A binder for this SMI1 / KNR4 family protein, from an unclassified Micromonospora, had to satisfy a chemically mixed surface. Exposed aromatic rings and leucines lay among charged side chains and loops with open backbone groups. Covering the oily patches could be favorable, but any polar group cut off from water would need a new hydrogen-bond partner.

Target sequence: MLSGELVERLEKAVGRYGAGIPSPPAETVAALATVGVLPTPDYVEFVARFGGCYVGMPVYGLRNSHLLEAVSCVDLTLRYRRDGWPGTGTGLVIAIDGTGDPIVLDADGVIRRPEHDSATSTVLAPSFHALLDRYVDDWAG

Starting binder sequence: MTPEEREEVVKAFIKLAVQGGRIAYEVMRAYYRRHPDSPLGRLLRQYFNPEPPPPRFTEEEQERLAEEMAEVLAAYQRAVEEARR

A model of the two together, with the target as the first chain:
């Protein structure tokens, strides 16, 4: 679950950049099941509150704000799996970095960025909550 | 630049960074190589490698950041037009 303090910061960022279309938790769980992913409660809560949106980093949901590509996290995950990107076979792609590398919410809840050309991944955060806590845009004051 | 104009430039730049593809990547990378320590240079490092947290900016730096973002948006548009010829 997202802490109240983080939710307040997220609400400010969403007010600045725009929300996506919120998805009820049952819809999110069902959609992610189609790609074999059991989502963590904090990601489900994020999508239920805000949809996919930019909050200091992009976070893809089922239906995203206009700042993000019009592709669901499910379809984004399938794209990387079809391309054979290592480390995308069992988790959910929730973002893309500036070089096109996927940011994956793995089954253990850890956020990783798998390398295209090797079997290695960078751990970006121990959880989705921790990822957001690190990257939420509050650089104005 | 008015606060409203600054916010529109920032949103346009974010859309570029998220959706602008190879041309946007190359324009932003060229800018980063020329100005790695400017406000936008520091932000671009984070966008290319999200392991570091995003930087925080003073009000003066936020104005400079928006000006730099506008410059990069213009360079991107020129690169897109050149690619279409």
């Amino acid at each position: 679950m997202l802490s109240g303090e983080l939710v307040e910061r997220l609400e400010k960022a969403v007010g600045r950049y725009g929300a996506g279309i919120p998805s009820p938790p049952a819809e999110t769980v069902a959609a992610l099941a189609t790609v074999g992913v059991l989502p963590t409660p904090d990601y489900v809560e994020f999508v239920a509150r805000f949809g996919g949106c930019y909050v200091g980093m992009p976070v893809y949901g089922l239906r995203n704000s206009h700042l993000l590509e019009a592709v669901s996290c499910v379809d984004l995950t399938l794209r990387y799996r079809r391309d054979g990107w290592p480390g995308t076979g069992t988790g959910l792609v929730i973002a893309i970095d500036g070089t096109g590398d996927p940011i994956v919410l793995d089954a253990d809840g850890v956020i990783r960025r798998p390398e295209h050309d090797s079997a290695t991944s960078t751990v970006l955060a121990p959880s989705f909550h921790a990822l957001l806590d690190r990257y939420v845009d509050d650089w104005a004051g | 630049m008015t606060p409203e104009e600054r916010e529109e430039v920032v949103k346009a730049f974010i859309k570029l960074a998220v959706q602008g593809g190879r041309i946007a990547y190359e324009v932003m990378r060229a800018y980063y190589r020329r100005h790695p320590d400017s406000p936008l240079g520091r932000l671009l490092r984070q966008y290319f490698n999200p392991e570091p947290p995003p930087p925080r900016f003073t009000e003066e730096e936020q104005e400079r950041l928006a000006e730099e973002m506008a410059e990069v948006l213009a360079a991107y548009q020129r690169a897109v037009e050149e690619a279409r010829r």

All structures and outcomes here were predicted by computation, and none was checked by experiment.

The 85-residue minibinder had four helices. Helix 1 lay against target Arg16, Tyr17, Tyr54 and the loop from His66 to Glu69, while helix 2 met target Gly98 and Thr99. Helix 3, the following loop and helix 4 covered the target's tail, from Tyr135 to Ala140. Each mutant was made from the best design so far, called the parent, and compared with it.

## Mutant 1: P53D

Pro53, in the binder's proline-rich loop, had no stable contact with the target. Replacing it with aspartate was predicted to strengthen binding greatly, and this mutant became the parent. Asp53 found no lasting partner either, although its charge may have suited the nearby target Arg134. Elsewhere, binder Gln46 gained a hydrogen bond to target Tyr135, and binder Tyr47 and Pro50 reached target Asp97 and Leu124, respectively, so the loop may have settled more favorably.

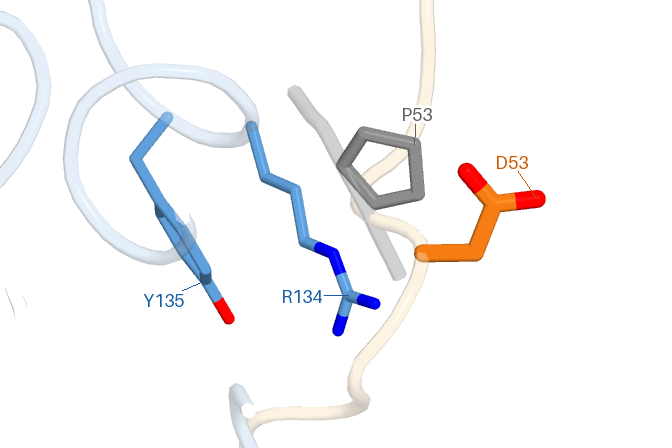
P53D near target Arg134 and Tyr135, with the old side chain gray, the new one orange and target residues blue. Each close-up shows one of several predicted models, with close polar atoms joined by dashes; a bond that most other predictions lack is treated as absent in the text.

## Mutant 2: Y47H/E51A

Tyr47 in helix 3 rested on target Asp97 and Gly98, sharing a backbone hydrogen bond with the latter, while the backbone of loop residue Glu51 bonded to target Tyr135. The pair of swaps was predicted to strengthen binding and was kept. Both bonds survived, and His47 still touched Gly98. Shedding a negative charge near an acidic surface may have helped, but neither swap was tested alone.

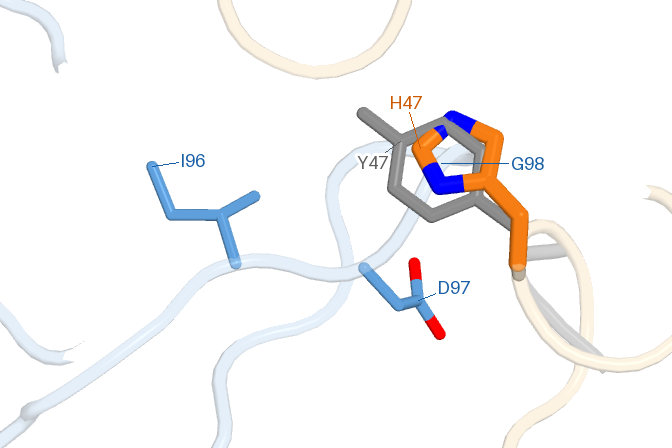
Y47H beside target Ile96, Asp97 and Gly98.

## Mutant 3: E7D/I14V/P50Y

In helix 1, Glu7 formed a salt bridge with target Arg16, and Ile14 touched target Tyr17 and Tyr54. Loop residue Pro50 lay on target Asp97, Arg113 and Leu124. Binding was predicted to weaken, so the parent stayed. Asp7 kept the salt bridge but lost its packing on Arg16, and Val14 lost Tyr17. Tyr50 gained target Met57, Ile103 and Tyr135 while leaving Arg113. Looser packing along helix 1 may have outweighed those additions.

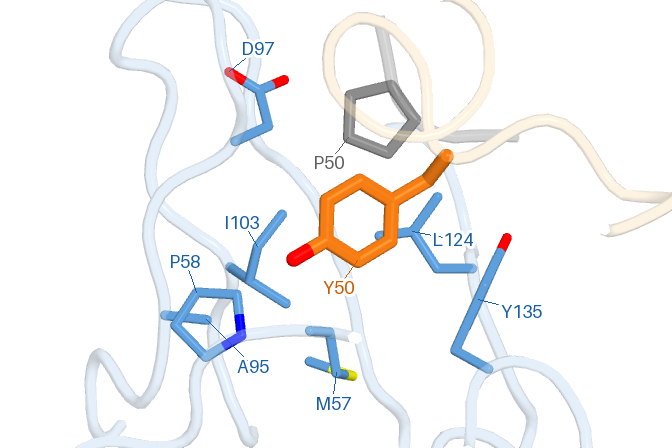
P50Y among target Met57, Asp97, Ile103, Leu124 and Tyr135.

## Mutant 4: Q46Y/A51F/Q62V

Gln46 in helix 3 and the backbone of binder Ala51 both hydrogen-bonded to target Tyr135, and Gln62 in helix 4 leaned on target Trp139. This combination was predicted to weaken binding and was dropped. Tyr46 packed against Tyr135 without bonding, Phe51 only grazed the target, and Val62 shifted to target Ala140. Binder Pro50 and Pro52 both left target Leu124, suggesting a displaced loop.

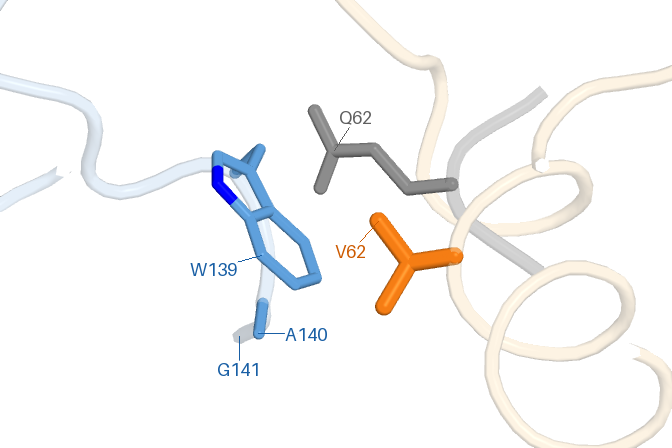
Q62V next to target Trp139, Ala140 and Gly141.

## Mutant 5: H47I

His47, late in helix 3, lay against target Gly98 and shared a backbone hydrogen bond with it. Isoleucine here was predicted to weaken binding sharply, and histidine was retained. The bond persisted, but the packing on Gly98 vanished, as did a bond from binder Arg56 to the backbone of target Arg134. Tyrosine and histidine both offered flat rings, which probably fitted against glycine better than a branched side chain.

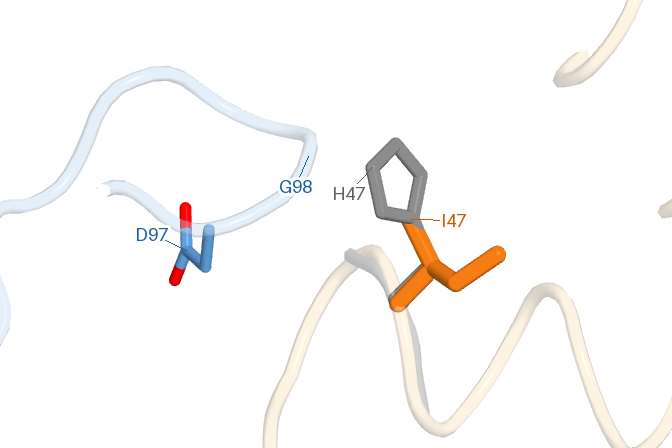
H47I facing target Asp97 and Gly98.

## Mutant 6: N49Q/Q62L/L65F

Loop residue Asn49 hydrogen-bonded to target Arg113. In helix 4, Gln62 touched target Trp139, while Leu65 had no consistent contact. The three swaps were predicted to weaken binding severely and were discarded. The mutant could not be placed reliably on the target, so its contacts offered no explanation.

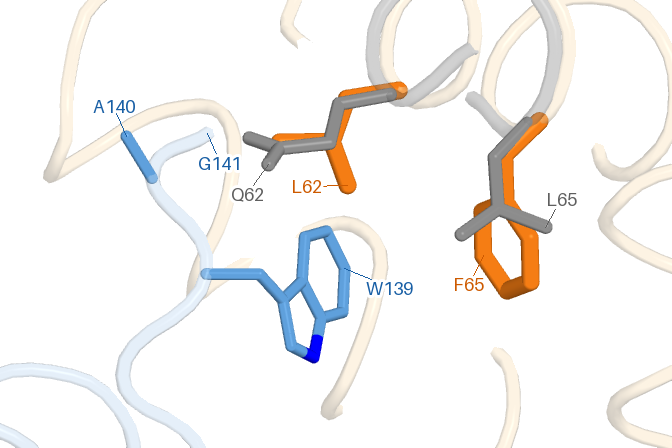
Q62L and L65F near target Trp139 and Ala140, with the mutant laid onto the parent's pose.

## Mutant 7: Q19E/Y25T

Gln19 in helix 1 hydrogen-bonded to the backbone of target His66, Leu67 and Leu68, whereas Tyr25 in helix 2 only brushed target Gly98 and Thr99. A large weakening of binding was predicted, and the parent stood. Glu19 lost its hold on the loop, and Thr25 remained marginal. Charged glutamate lacks the amide that donates hydrogen bonds to backbone carbonyls, and it may also have been repelled by target Glu69.

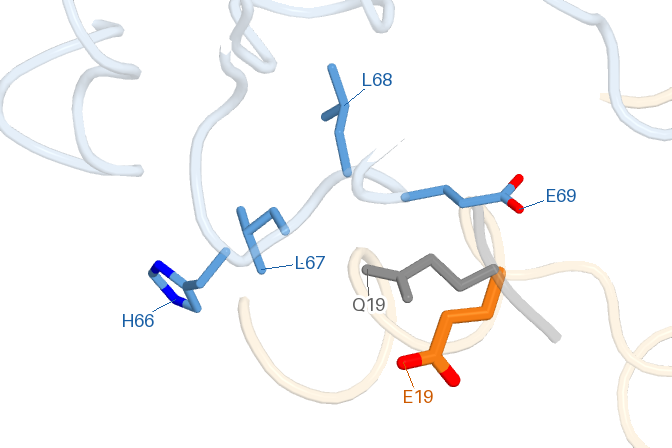
Q19E at the target loop from His66 to Glu69.

## Mutant 8: Q19Y/P52Y

Binder Gln19 gripped that same target loop, and binder Pro52 sat on target Leu124. Putting tyrosine at both positions was predicted to weaken binding, so the mutant was set aside. Tyr19 still packed against target Leu68 and Glu69 but bonded only to the Leu68 backbone, while Tyr52 skimmed target Arg134 and Tyr135. The thinner bonding at position 19 was a plausible cause.

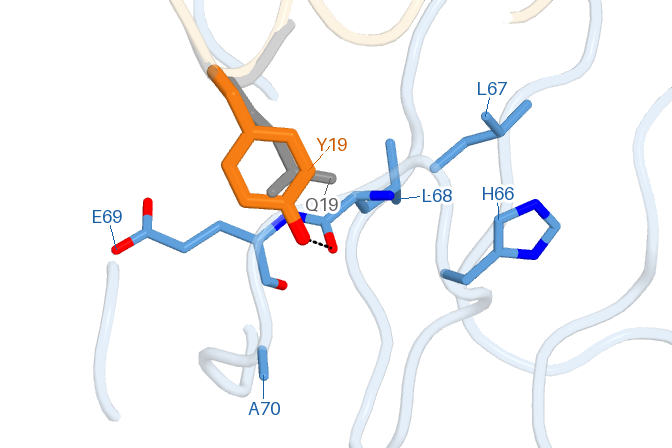
Q19Y alongside target His66, Leu67, Leu68 and Glu69.

## Mutant 9: A51F

Loop residue Ala51 met target Tyr135 through a backbone hydrogen bond. On its own, phenylalanine was predicted to weaken binding, and alanine stayed. Phe51 took over target Leu124 from binder Pro52, the Tyr135 bond passed to binder Pro50, and binder Arg56 lost its bond to target Arg134. The ring apparently rearranged the loop at a cost that a new salt bridge, from binder Asp53 to Arg134, did not repay.

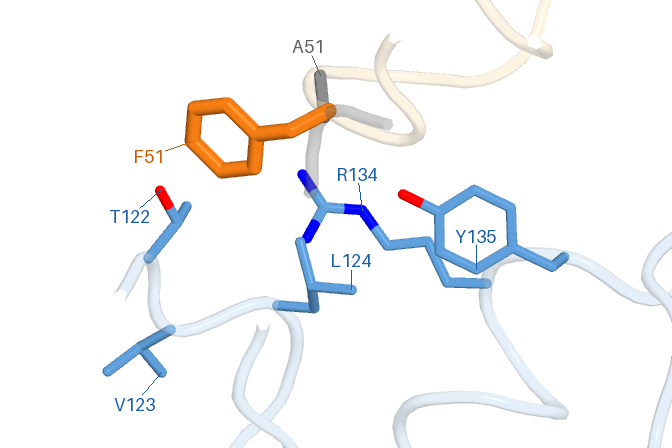
A51F near target Leu124, Arg134 and Tyr135.

## Mutant 10: K11L/E26R/P52Y

Lys11 in helix 1 lay on target Tyr17, Glu26 in helix 2 had no regular target partner, and loop residue Pro52 touched target Leu124. Together the swaps were predicted to strengthen binding, giving a new parent. Leu11 kept Tyr17, Arg26 made no lasting contact, and Tyr52 hardly reached the target. Binder Val18 and Tyr25 gained packing on target Tyr54 and Thr99, respectively. Leucine may have covered Tyr17 without the cost of partly burying a charge, though its contribution was not isolated.

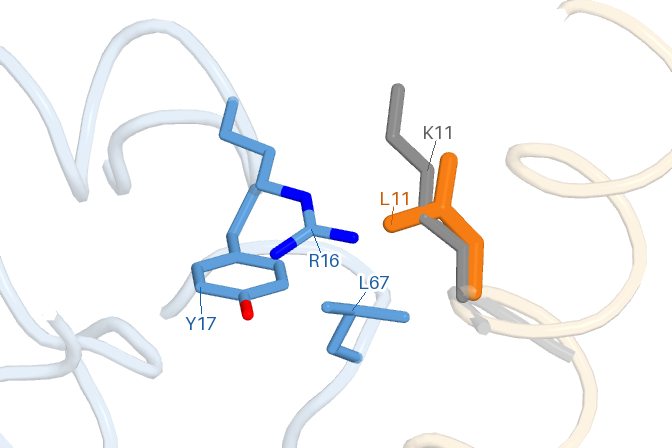
K11L with target Arg16, Tyr17 and Leu67.

## Mutant 11: I14F/F48Y/P55F

Binder Ile14 touched target Tyr17 and Tyr54, Phe48 in helix 3 covered target Gly98 and Thr99, and loop residue Pro55 just reached target Trp139. Enlarging all three was predicted to weaken binding greatly, and the parent was kept. The binder adopted a different pose, in which Phe55 met Trp139, Phe14 lost Tyr17, and Tyr48 left Gly98 and Thr99. The original arrangement possibly had no room for the added bulk.

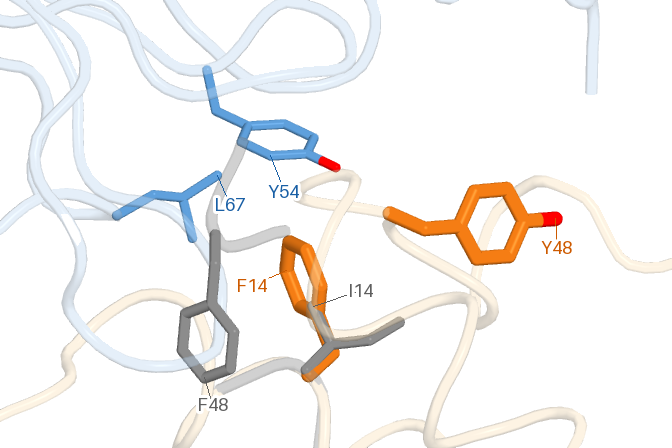
F48Y and I14F near target Tyr54 and Leu67, with the parent laid onto the mutant's pose.

## Mutant 12: I14Y/P50V

Binder Ile14 lay against its two target tyrosines. Binder Pro50 by now nestled among target Asp97, Ile103, Arg113, Leu124 and Tyr135, its backbone bonded to the last. Binding was predicted to weaken steeply, and neither swap was kept. Tyr14 retained both partners and Val50 lost only Arg113, so the contacts explained little. Crowding at position 14 or the loss of proline's rigidity could have been responsible.

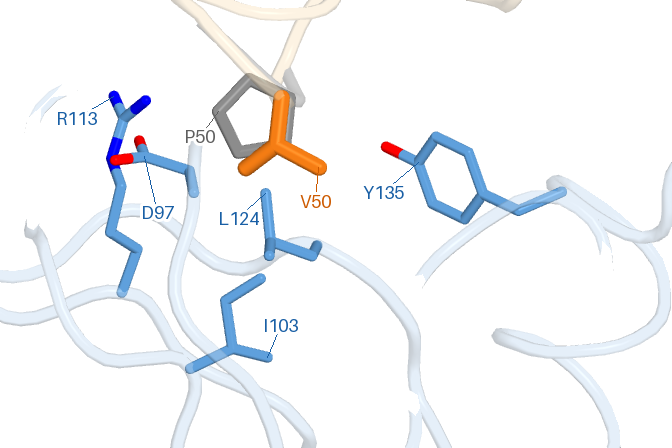
P50V among target Asp97, Ile103, Arg113, Leu124 and Tyr135.

## Mutant 13: Q62I

Gln62 in helix 4 touched target Trp139 and Ala140 and bonded to the Trp139 backbone. Isoleucine was predicted to leave binding about the same, so the parent remained. Ile62 lost these contacts, while binder Leu43 reached Trp139 and binder Val18 reached target Pro58. Either the glutamine contributed little or the new packing compensated.

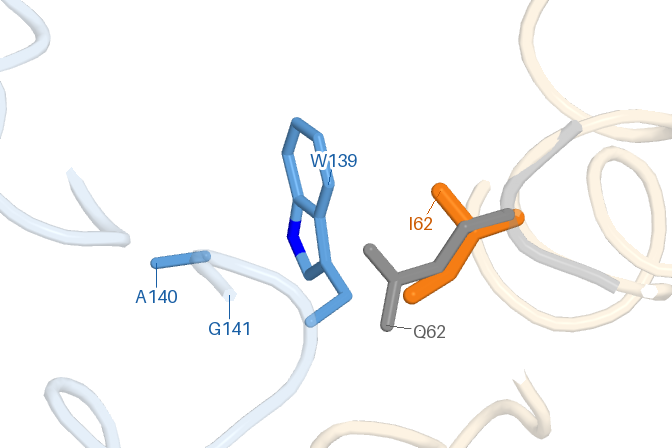
Q62I beside target Trp139, Ala140 and Gly141.

## Mutant 14: Q19L/F48L

Binder Gln19 bonded to the target backbone from His66 to Leu68, and binder Phe48 lay over target Gly98 and Thr99. Two leucines were predicted to weaken binding drastically and were rejected. Both preserved their packing partners, but Leu19 made none of the hydrogen bonds. Hydrophobic contact seemed a poor substitute for the amide, although losing the Phe48 ring may also have mattered.

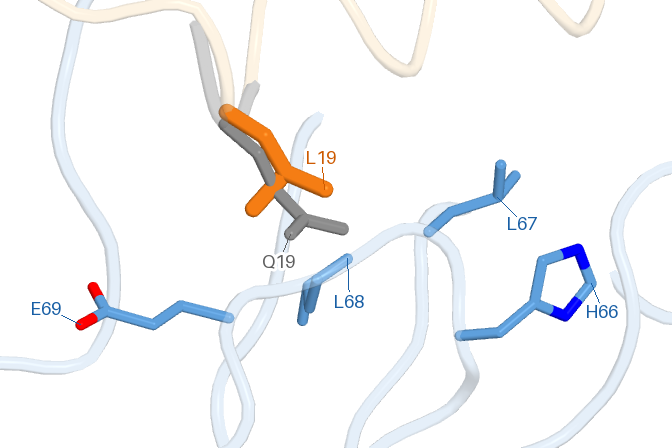
Q19L against target His66, Leu67, Leu68 and Glu69.

## Mutant 15: V18Q

Val18 in helix 1 touched target Tyr54 and Leu68. Predicted binding was essentially unchanged with glutamine, and valine was retained. Gln18 kept both partners and added target Pro58. The position was probably open enough for the amide to stay in water.

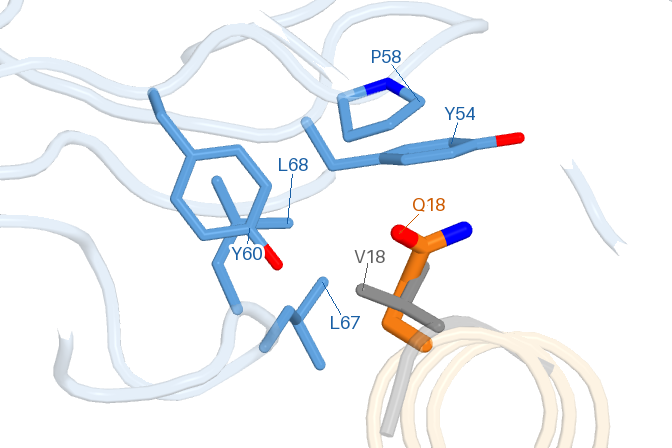
V18Q near target Tyr54, Pro58 and Leu68.

## Mutant 16: V18L/L65V

Binder Val18 rested on target Tyr54 and Leu68, and Leu65 in helix 4 now met target Trp139. These swaps were predicted to have little effect on binding and were not adopted. Leu18 contacted target Tyr54, Pro58 and Leu67, and Val65 still reached Trp139. Both sites appeared to tolerate modest changes in aliphatic size.

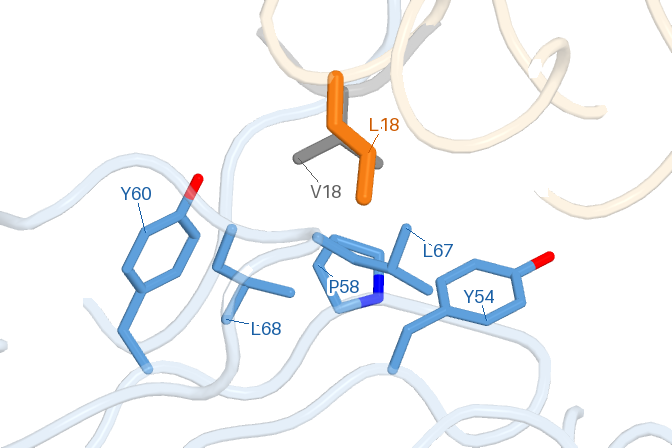
V18L near target Tyr54, Pro58, Leu67 and Leu68.

## Mutant 17: Q19V/F48T/P50V

In the parent, Gln19 held the target's His66 loop, Phe48 covered target Gly98 and Thr99, and Pro50 occupied the patch around target Ile103. The triple swap was predicted to weaken binding greatly and was discarded. Val19 lost the backbone bonds, Thr48 had no stable contact, and Val50 only skimmed the surface. Binder Asn49 also lost its bond to target Arg113. Several attachment points had apparently loosened at once.

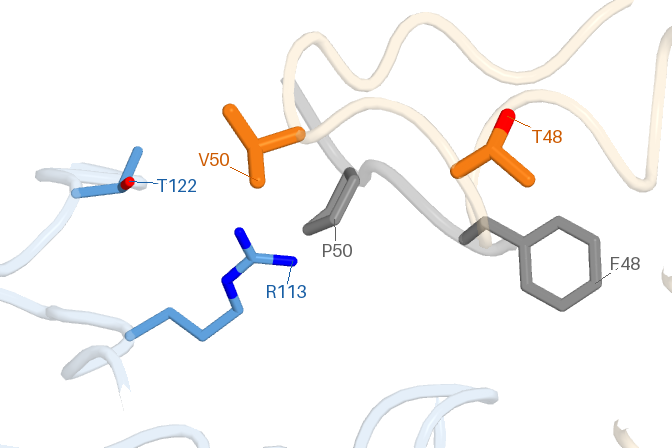
P50V and F48T near target Arg113 and Thr122, with the parent laid onto the mutant's pose.

## Mutant 18: V18Y/Y25M/P50V

Binder Val18 touched target Tyr54 and Leu68, binder Tyr25 touched target Thr99, and binder Pro50 sat in its usual patch. The swaps were predicted to weaken binding by a wide margin, leaving the parent in place. Tyr18 added target Pro58, Met25 kept Thr99, and Val50 lost target Arg113. Such small changes did not explain the result, though a more flexible loop was again a possibility.

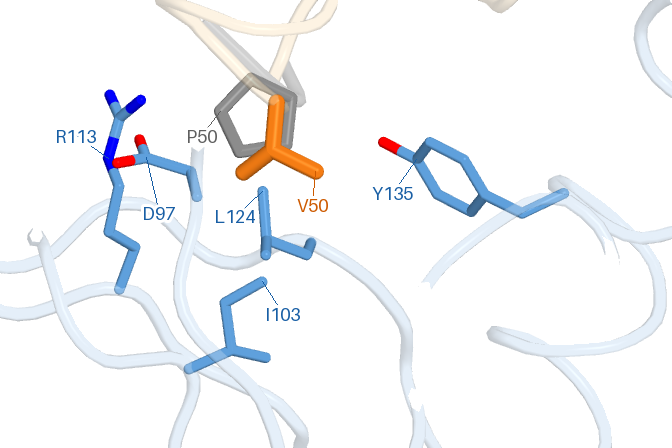
P50V surrounded by target Asp97, Ile103, Arg113, Leu124 and Tyr135.

## Mutant 19: Q46L

Gln46 in helix 3 lay against target Tyr135, no longer hydrogen-bonded to it. With leucine, binding was predicted to stay much the same, and the parent was retained. Leu46 also packed on the ring, suggesting that this contact did not require an amide.

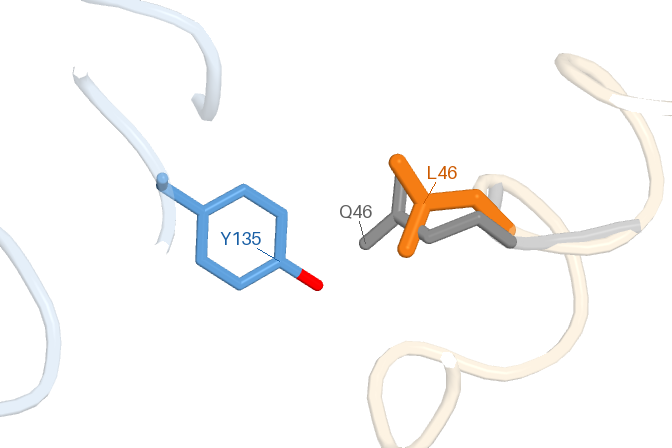
Q46L against target Tyr135.

## What the target favored

Mutant 10 was the best design overall. It carried K11L/E26R/Y47H/E51A/P52Y/P53D and was predicted to bind far more strongly than the starting binder, with a confidently modelled interface.

Final binder sequence: MTPEEREEVVLAFIKLAVQGGRIAYRVMRAYYRRHPDSPLGRLLRQHFNPAYDPPRFTEEEQERLAEEMAEVLAAYQRAVEEARR

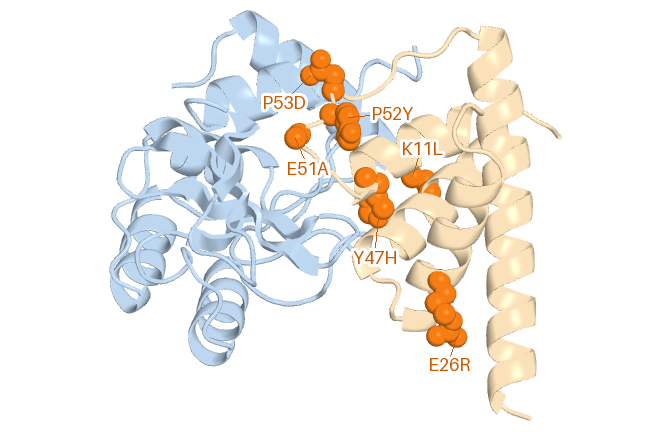
The final complex, with the target pale blue, the binder pale orange and side chains that differ from the start as orange spheres.

Along helix 1, the predictions favored glutamine at position 19, where an amide could bond to the target backbone from His66 to Leu68. They also favored aliphatic Leu11 and Ile14 against the target's tyrosines, with Glu7 paired to target Arg16. Over target Gly98 and Thr99, the preferred binder side chains were the flat rings of His47 and Phe48. In the binder's loop, the favored arrangement had Asn49 bonded to target Arg113, proline at 50, a small residue at 51 and aspartate at 53, which ended up paired with target Arg134. Binder Arg56 paired with target Asp138, while binder Phe57, Gln62 and Leu65 covered target Trp139.

Single swaps argued against isoleucine at binder position 47 and phenylalanine at 51. Every mutant that altered binder Ile14, Gln19, Phe48 or Pro50 was also predicted to bind more weakly, although each carried several swaps, so individual blame remained an inference. Positions 18, 46, 62 and 65 accepted some substitutions without benefit. Overall, the predictions favored preserving the hydrogen bonds to the target's loops and the fit of the binder's own loop over adding bulk to reach more residues.